Engineer: The surface to cover belongs to an IS110 family transposase from Hyphomicrobiales, perhaps just one domain of it. It combines strand edges, loops and part of a helix, with greasy, acidic and basic side chains close together. The binder is a nanobody, and both chains are numbered sequentially.
Target sequence: MPRTSPSRLARDLTPVHSHAAAVDIGATMHVAAVSPRCDPEPVRTFGTFTGDLQRLADWFEPCRVATVALEATGVSWIPLYEVLTQRGFAVS
Starting nanobody: EVQLVESGGGLVQAGGSLRLFCAASGFTFEDYVIAWLRQAPGKRREWVALITSSGRTLYADSVKDRFTISRDNAKNTVSLQMNSLKPEDTAIYFCARHSNGDYDLWGQGTQVTVSS

In silico complex, binder last:
Amino acid sequence: MPRTSPSRLARDLTPVHSHAAAVDIGATMHVAAVSPRCDPEPVRTFGTFTGDLQRLADWFEPCRVATVALEATGVSWIPLYEVLTQRGFAVS
Amino acid sequence: EVQLVESGGGLVQAGGSLRLFCAASGFTFEDYVIAWLRQAPGKRREWVALITSSGRTLYADSVKDRFTISRDNAKNTVSLQMNSLKPEDTAIYFCARHSNGDYDLWGQGTQVTVSS
């Protein structure tokens, strides 16, 4: 975490949803969503290979995503969790 | 040529139903994620629903339980069944092909107008 949380006061005044993303985890592809305020095409899909997961993370950065919610069954989420946490996203 | 063509739009009373179709020309849908998006006058385009190549579906909260997306790979079409329509569903509806993080092909759109 930065020394000052960039969203402490913003959490009280602005919705967290503008910096939140969600990923629906699949075995062969993931469906990822960001706020429509960040991208006019806020829902995109990515493959499951490491390069695809890095591209997903690359998309989240200009959208200023801070938190990511993963929806999954089984263990298919683990590689994405590792990529996202390595890249500095807060994953729940 | 590679194209997407939407059809099935029209005027319908609130509470009514309408079914939209998206047909591919020049390629097959079976390997692609297909999405529906819509744009109301004076508003930004918004995502509505998608269906993956394996048939999994995802919906925007505003249409969940009212709209159903489906695909028929044999006919090379995707459809959007819209039930319990509301005036706020009035928009131009587009189908789009999604691959590799991008929406790379768009239809021209079909108008849906829901009267009160």
What does the nanobody touch at the outset?

Analyst: Its CDR3 runs along the target's Arg44 and Thr45, where Gly101 bonds through its backbone and His98 through its side chain. Tyr103 packs on the target's Glu41 and hydrogen-bonds to the backbone of Val43. Leu58 packs on Val31, Val33 and Thr52 meet Met29, and the binder's Arg45 forms a salt bridge with Glu41. All of this, structures and outcomes alike, is computed by a prediction model; no experiment has checked it.

Engineer: Start with tyrosine 103 to isoleucine, at that Glu41 and Val43 contact. Is it likely to strengthen binding?

Analyst: No, it probably weakens it, and by a large margin in the predictions. The model no longer settles on a reliable placement, so new contacts can't be read. Isoleucine is greasy but has neither the aromatic ring nor the polar group of tyrosine, which may be the reason. The parent sequence stays.

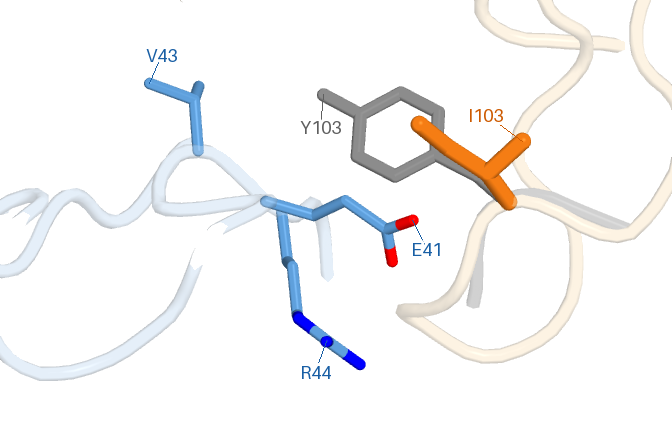
Tyrosine 103 to isoleucine, with the old side chain in gray, the new one in orange and the target's Glu41, Val43 and Arg44 in blue. Dashes in these pictures mark polar contacts in a single prediction; the text goes by what most predictions agree on, which may be fewer bonds.

Engineer: Next, asparagine 100 to glutamine, also in CDR3. The asparagine only grazes the target's Thr45 and Arg55. Does the change weaken or strengthen binding to the target?

Analyst: It weakens, by prediction. The variant's pose is too uncertain to show what glutamine does. Both side chains end in the same amide, so the extra length is a plausible culprit. The parent is unchanged.

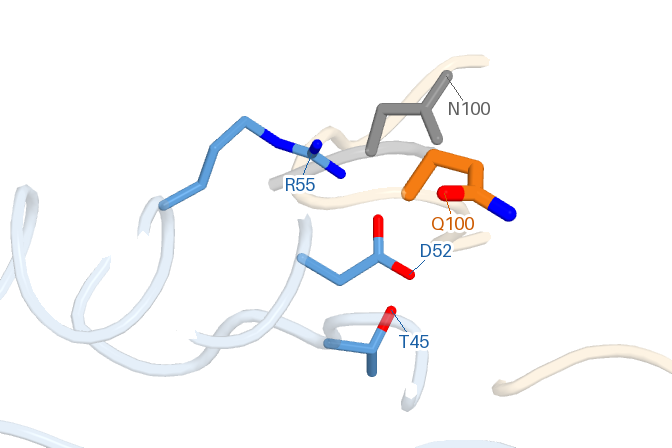
Asparagine 100 to glutamine, beside the target's Thr45, Asp52 and Arg55.

Engineer: Now two changes together: leucine 58 to isoleucine, in CDR2 against the target's Val31, and glycine 101 to histidine, where the glycine's backbone bonds to Arg44 and Thr45. Is the pair an upgrade?

Analyst: No, a predicted downgrade. Again the model offers no dependable pose. Histidine puts bulk where glycine had none, but the pair can't be separated, so neither change takes the blame alone. The parent holds.

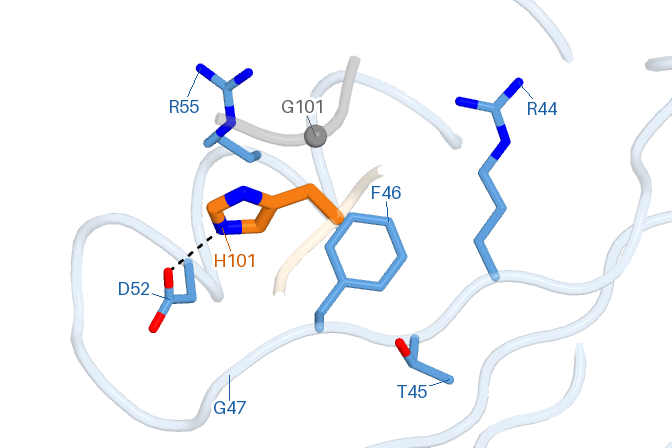
Glycine 101 to histidine, near the target's Arg44, Thr45 and Arg55.

Engineer: Another pair: glycine 101 to serine and tyrosine 103 to asparagine. That touches the backbone bonds to Arg44 and Thr45 and the tyrosine's contacts with Glu41 and Val43. If adopted, would it be worth keeping for binding purposes?

Analyst: No, predicted binding declines steeply with it. No trustworthy interface emerges. Asparagine is polar but lacks the ring, which may matter, though the serine could contribute too. The parent remains.

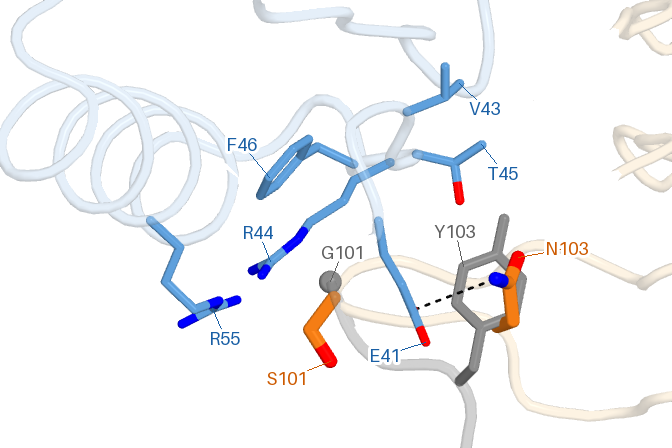
Glycine 101 to serine and tyrosine 103 to asparagine, with the target's Glu41, Val43, Arg44 and Thr45.

Engineer: Back to position 58, alone this time: leucine 58 to tyrosine. The leucine packs on the target's Val31. Should I expect a boost?

Analyst: Yes, a large boost is predicted. Tyrosine still packs on Val31, and adds packing and a hydrogen bond to the target's Asp24. A side chain both aromatic and polar probably suits a greasy residue beside an acidic one. This variant becomes the parent sequence.

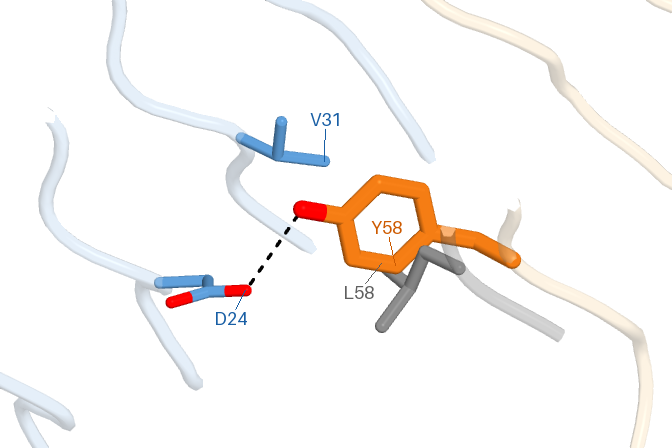
Leucine 58 to tyrosine, facing the target's Asp24 and Val31.

Engineer: With tyrosine 58 in place, take serine 53 to asparagine in CDR2. The serine lightly brushes the target's Met29. How would you describe the impact on binding?

Analyst: Negligible, most likely. The asparagine makes the same faint contact with Met29, so the model has little new to reward. The parent stays as it was.

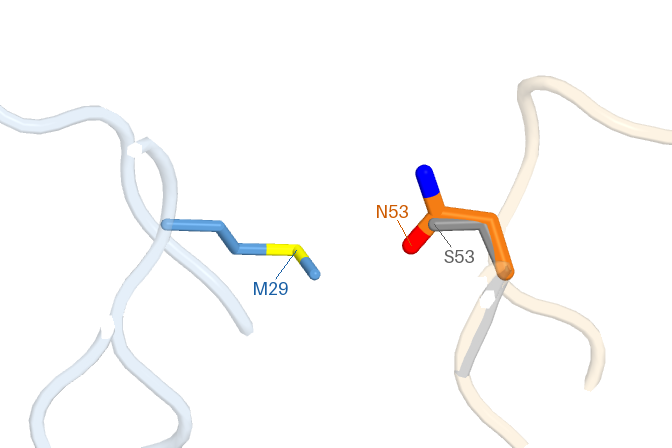
Serine 53 to asparagine, next to the target's Met29.

Engineer: Position 103 again: tyrosine 103 to threonine. The tyrosine still packs on Glu41 and bonds to the backbone of Val43. Is threonine likely to strengthen binding?

Analyst: No, it probably weakens it. Threonine hydrogen-bonds to Glu41, but the Val43 bond goes, and the neighboring His98 loses its packing on Arg44 and its hydrogen bonds to Thr45. Threonine is likely too small to replace the ring. The parent is kept.

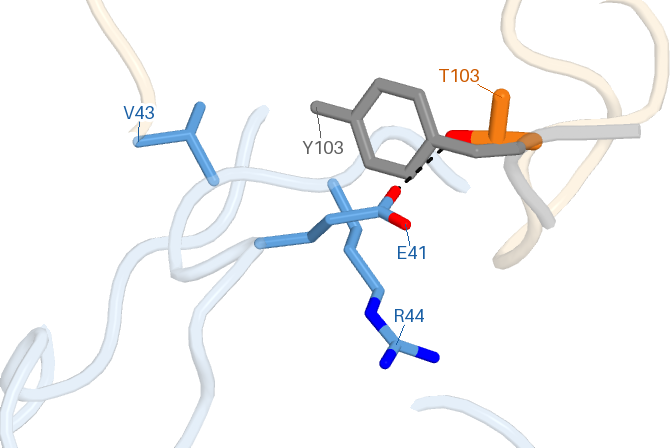
Tyrosine 103 to threonine, with the target's Glu41, Val43 and Arg44.

Engineer: In CDR1, valine 33 to alanine. The valine packs on the target's Met29 and Thr45. Does this weaken or strengthen binding?

Analyst: Neither; it's steady in the predictions. Alanine only skims Thr45, but the binder's Leu50 now packs there and Asn100 gains a backbone-to-backbone bond with it. Those gains may offset the lost bulk. The parent doesn't change.

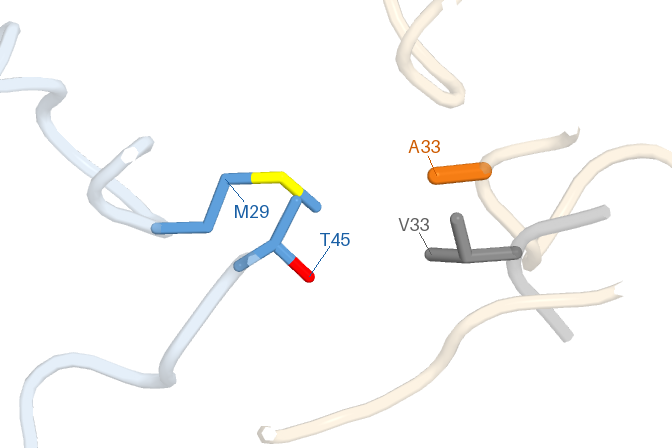
Valine 33 to alanine, near the target's Met29 and Thr45.

Engineer: Two CDR3 neighbors together: aspartate 102 to methionine and tyrosine 103 to arginine. The aspartate makes slight contact with the target's Arg44 and Arg55; the tyrosine holds Glu41 and Val43. Is that an upgrade?

Analyst: No, a severe downgrade by prediction. The placement is unreliable. The pair removes a negative charge near two target arginines and adds a positive one, which may repel them, but the two effects aren't separated. The parent stands.

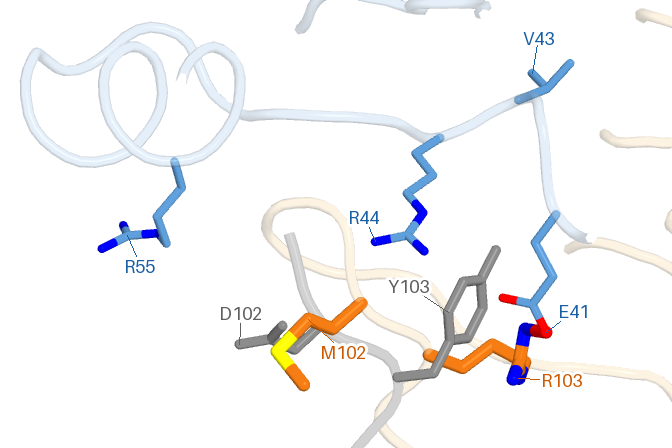
Aspartate 102 to methionine and tyrosine 103 to arginine, with the target's Glu41, Val43, Arg44 and Arg55.

Engineer: Then a positive charge at that position alone: tyrosine 103 to lysine, again replacing the contacts with Glu41 and Val43. Would it be worth keeping?

Analyst: No, predicted binding falls sharply with it. Lysine could in principle attract Glu41, yet the model finds no firm pose. Charge alone seems a poor substitute for an aromatic ring here. The parent is retained.

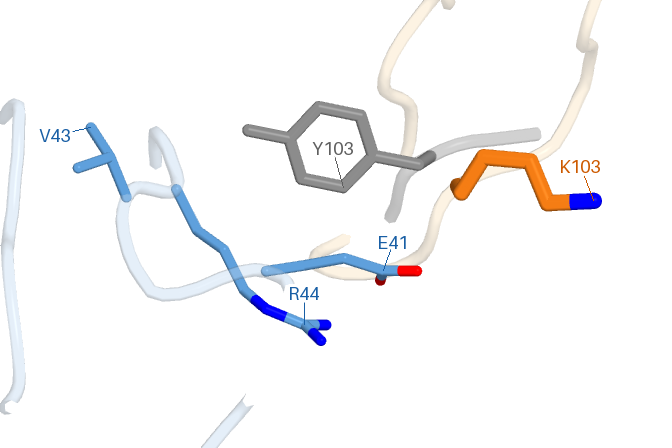
Tyrosine 103 to lysine, beside the target's Glu41, Val43 and Arg44.

Engineer: Glycine 101 to lysine, as a single change. The glycine's backbone bonds to Arg44 and Thr45. Should I expect a boost?

Analyst: No, expect a decline. Both backbone bonds survive, and the lysine also packs on the target's Phe46 and Arg55. More contact doesn't help here, perhaps because two positive side chains are pushed together. The parent stays put.

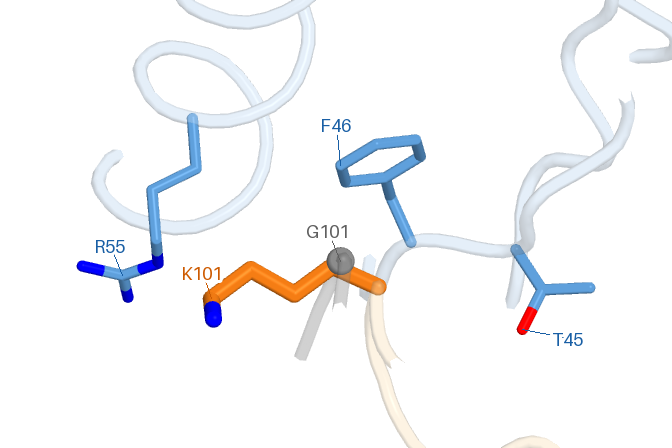
Glycine 101 to lysine, with the target's Thr45, Phe46 and Arg55.

Engineer: Leucine 50 to lysine, in CDR2. The leucine has only a marginal contact with the target's Val43. How would you describe the impact?

Analyst: Strongly negative, most likely. The lysine gains a salt bridge with Glu41 and a hydrogen bond to the backbone of Val43, but the whole pose shifts. Tyr58 loses Asp24, and Tyr103 trades its Val43 bond for one to Glu41. Putting a charge in place of a greasy side chain probably disturbs the fit. The parent remains.

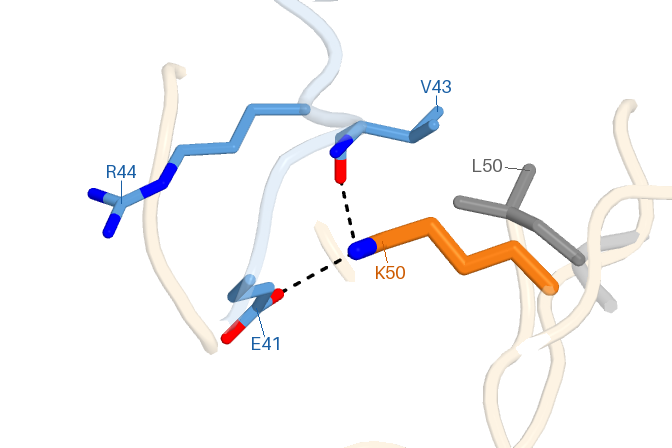
Leucine 50 to lysine, near the target's Glu41, Val43 and Arg44.

Engineer: Aspartate 102 to asparagine, alone. The aspartate lies near the target's Arg44 and Arg55 with little contact. Is it likely to strengthen binding?

Analyst: No, it's probably neutral. The asparagine has no lasting contact with the target. The aspartate touched so little that losing its charge seems to cost nothing noticeable. The parent is the same.

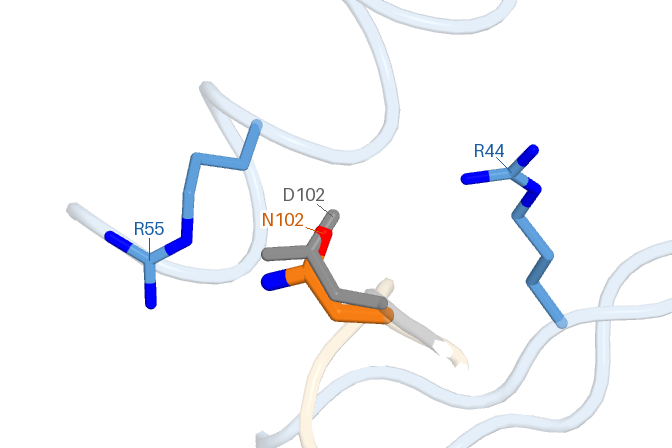
Aspartate 102 to asparagine, beside the target's Arg44 and Arg55.

Engineer: Leucine 50 to serine: small and uncharged, where the leucine just reaches Val43. Does it weaken or strengthen binding?

Analyst: It weakens, and greatly, in the predictions. Serine packs on Val43, but the pose shifts again: Val33 leaves Met29 and Thr45 for Val31, and Tyr58 loses its bond to Asp24. Losing greasy bulk is the likely trouble. The parent holds its place.

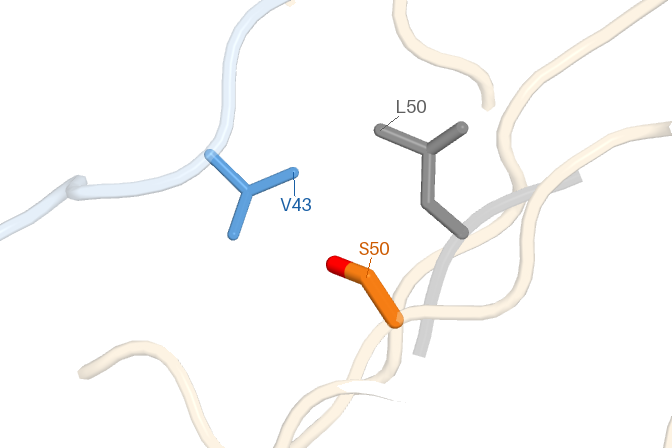
Leucine 50 to serine, with the target's Val43.

Engineer: Asparagine 100 to aspartate. In the current parent, the asparagine hydrogen-bonds to the target's Arg55 through both backbone and side chain. Is the change an upgrade?

Analyst: No, more of a sidegrade, by prediction. Aspartate just grazes Thr45 and Arg55, while Leu50 gains packing on Thr45. Why the loss of those bonds costs so little isn't clear from the contacts. The parent carries on.

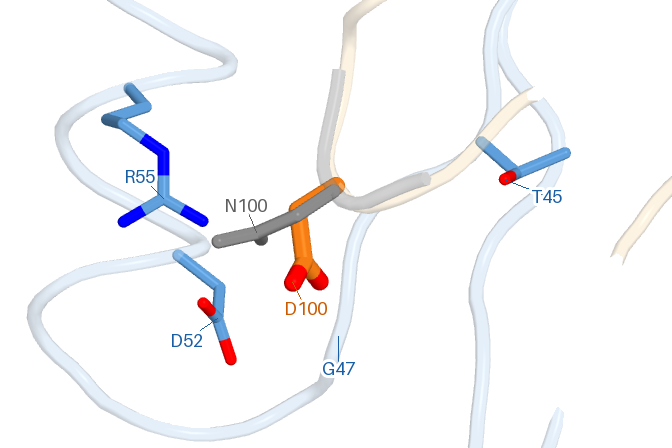
Asparagine 100 to aspartate, near the target's Thr45, Gly47, Asp52 and Arg55.

Engineer: A pair: tyrosine 58 back to leucine, giving up the contacts with Asp24 and Val31, plus glycine 101 to phenylalanine, at the backbone bonds to Arg44 and Thr45. Worth keeping?

Analyst: No, predicted binding drops heavily with it. The interface can't be modelled with confidence. Losing the tyrosine's polar group and adding bulk at 101 could each hurt; the pair doesn't say which dominates. The parent is untouched.

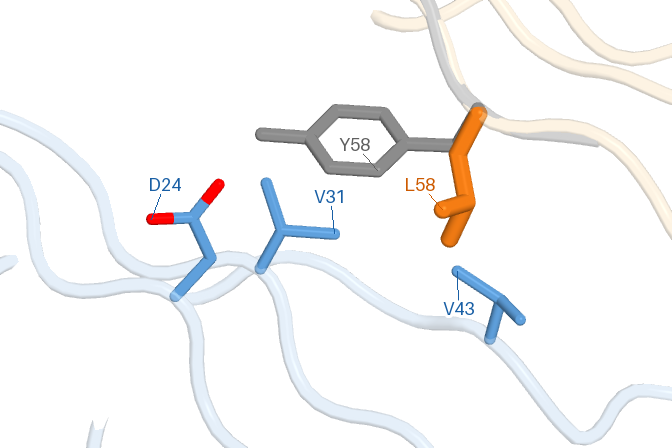
Tyrosine 58 to leucine, facing the target's Asp24, Val31 and Val43.

Engineer: Tyrosine 58 to arginine swaps the packing and hydrogen bond at Asp24 for a possible charge pairing. Should I expect a boost?

Analyst: No, expect a decline. The arginine does form a salt bridge with Asp24, and the binder's Arg56 bonds to that residue's backbone, but the packing on Val31 is gone. Charge probably doesn't repay the lost aromatic contact. The parent stays.

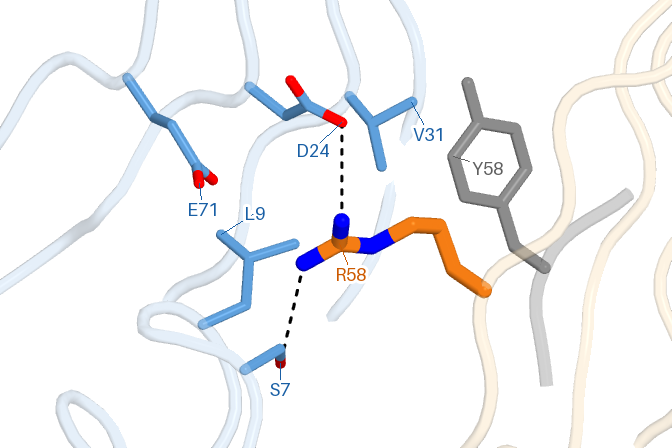
Tyrosine 58 to arginine, with the target's Asp24 and Val31.

Engineer: Two changes: glutamate 30 to serine in CDR1, which has no lasting contact, and histidine 98 to aspartate in CDR3. The histidine packs on Arg44 and Thr45 and hydrogen-bonds to Thr45's side chain and backbone. How would you describe the impact?

Analyst: Positive, most likely, and by a clear step. Aspartate keeps both bonds to Thr45 but not the packing; Leu50 now packs on Thr45 and Tyr103 on Arg44. A negative charge near Arg44 may help, though serine 30, still without contact, can't be ruled out as a contributor. This variant becomes the parent sequence.

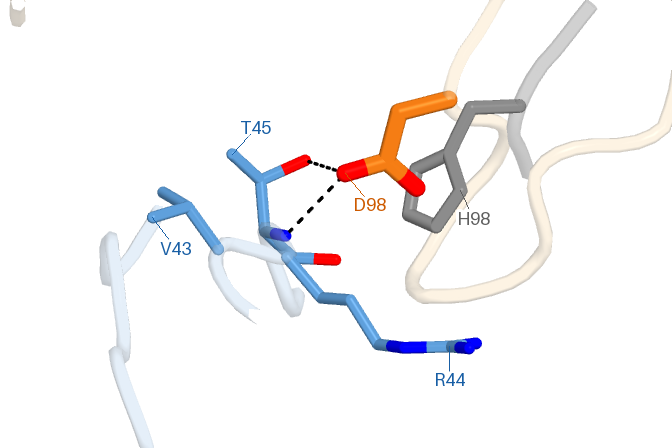
Histidine 98 to aspartate, near the target's Val43, Arg44 and Thr45.

Engineer: Which sequence is best overall?

Analyst: This last one, which carries tyrosine 58, serine 30 and aspartate 98. It is predicted to bind far better than the starting nanobody.
Final nanobody: EVQLVESGGGLVQAGGSLRLFCAASGFTFSDYVIAWLRQAPGKRREWVALITSSGRTYYADSVKDRFTISRDNAKNTVSLQMNSLKPEDTAIYFCARDSNGDYDLWGQGTQVTVSS

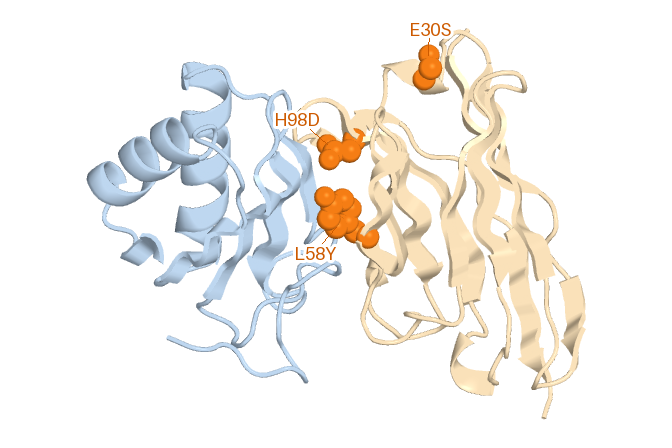
The whole final complex, with the target in pale blue, the binder in pale orange and the side chains that differ from the start as orange spheres.

Engineer: So what does this target want from a binder?

Analyst: The predictions favor aromatic side chains with a polar group at 58 and 103. Tyr58 serves Val31 and Asp24 together, and arginine's charge alone falls short. Tyr103 spans Glu41, Val43 and Arg44, and none of its replacements holds up, alone or paired. Position 50 favors greasy leucine: lysine and serine both shift the pose, even while gaining contacts.

At 101, keep glycine, whose backbone bonds to Arg44 and Thr45. Lysine is worse there by itself; histidine, serine and phenylalanine were tried only alongside other changes, so their share is uncertain. At 98, a side chain that bonds to Thr45 is favored, and aspartate looks promising beside Arg44, with the doubt about serine 30 attached. Position 100 accepts asparagine or aspartate, but not the longer glutamine.

Positions 33, 53 and 102 look forgiving of the single changes tried. Above all, avoid buying a new salt bridge or extra contact at the expense of the packing and pose already there.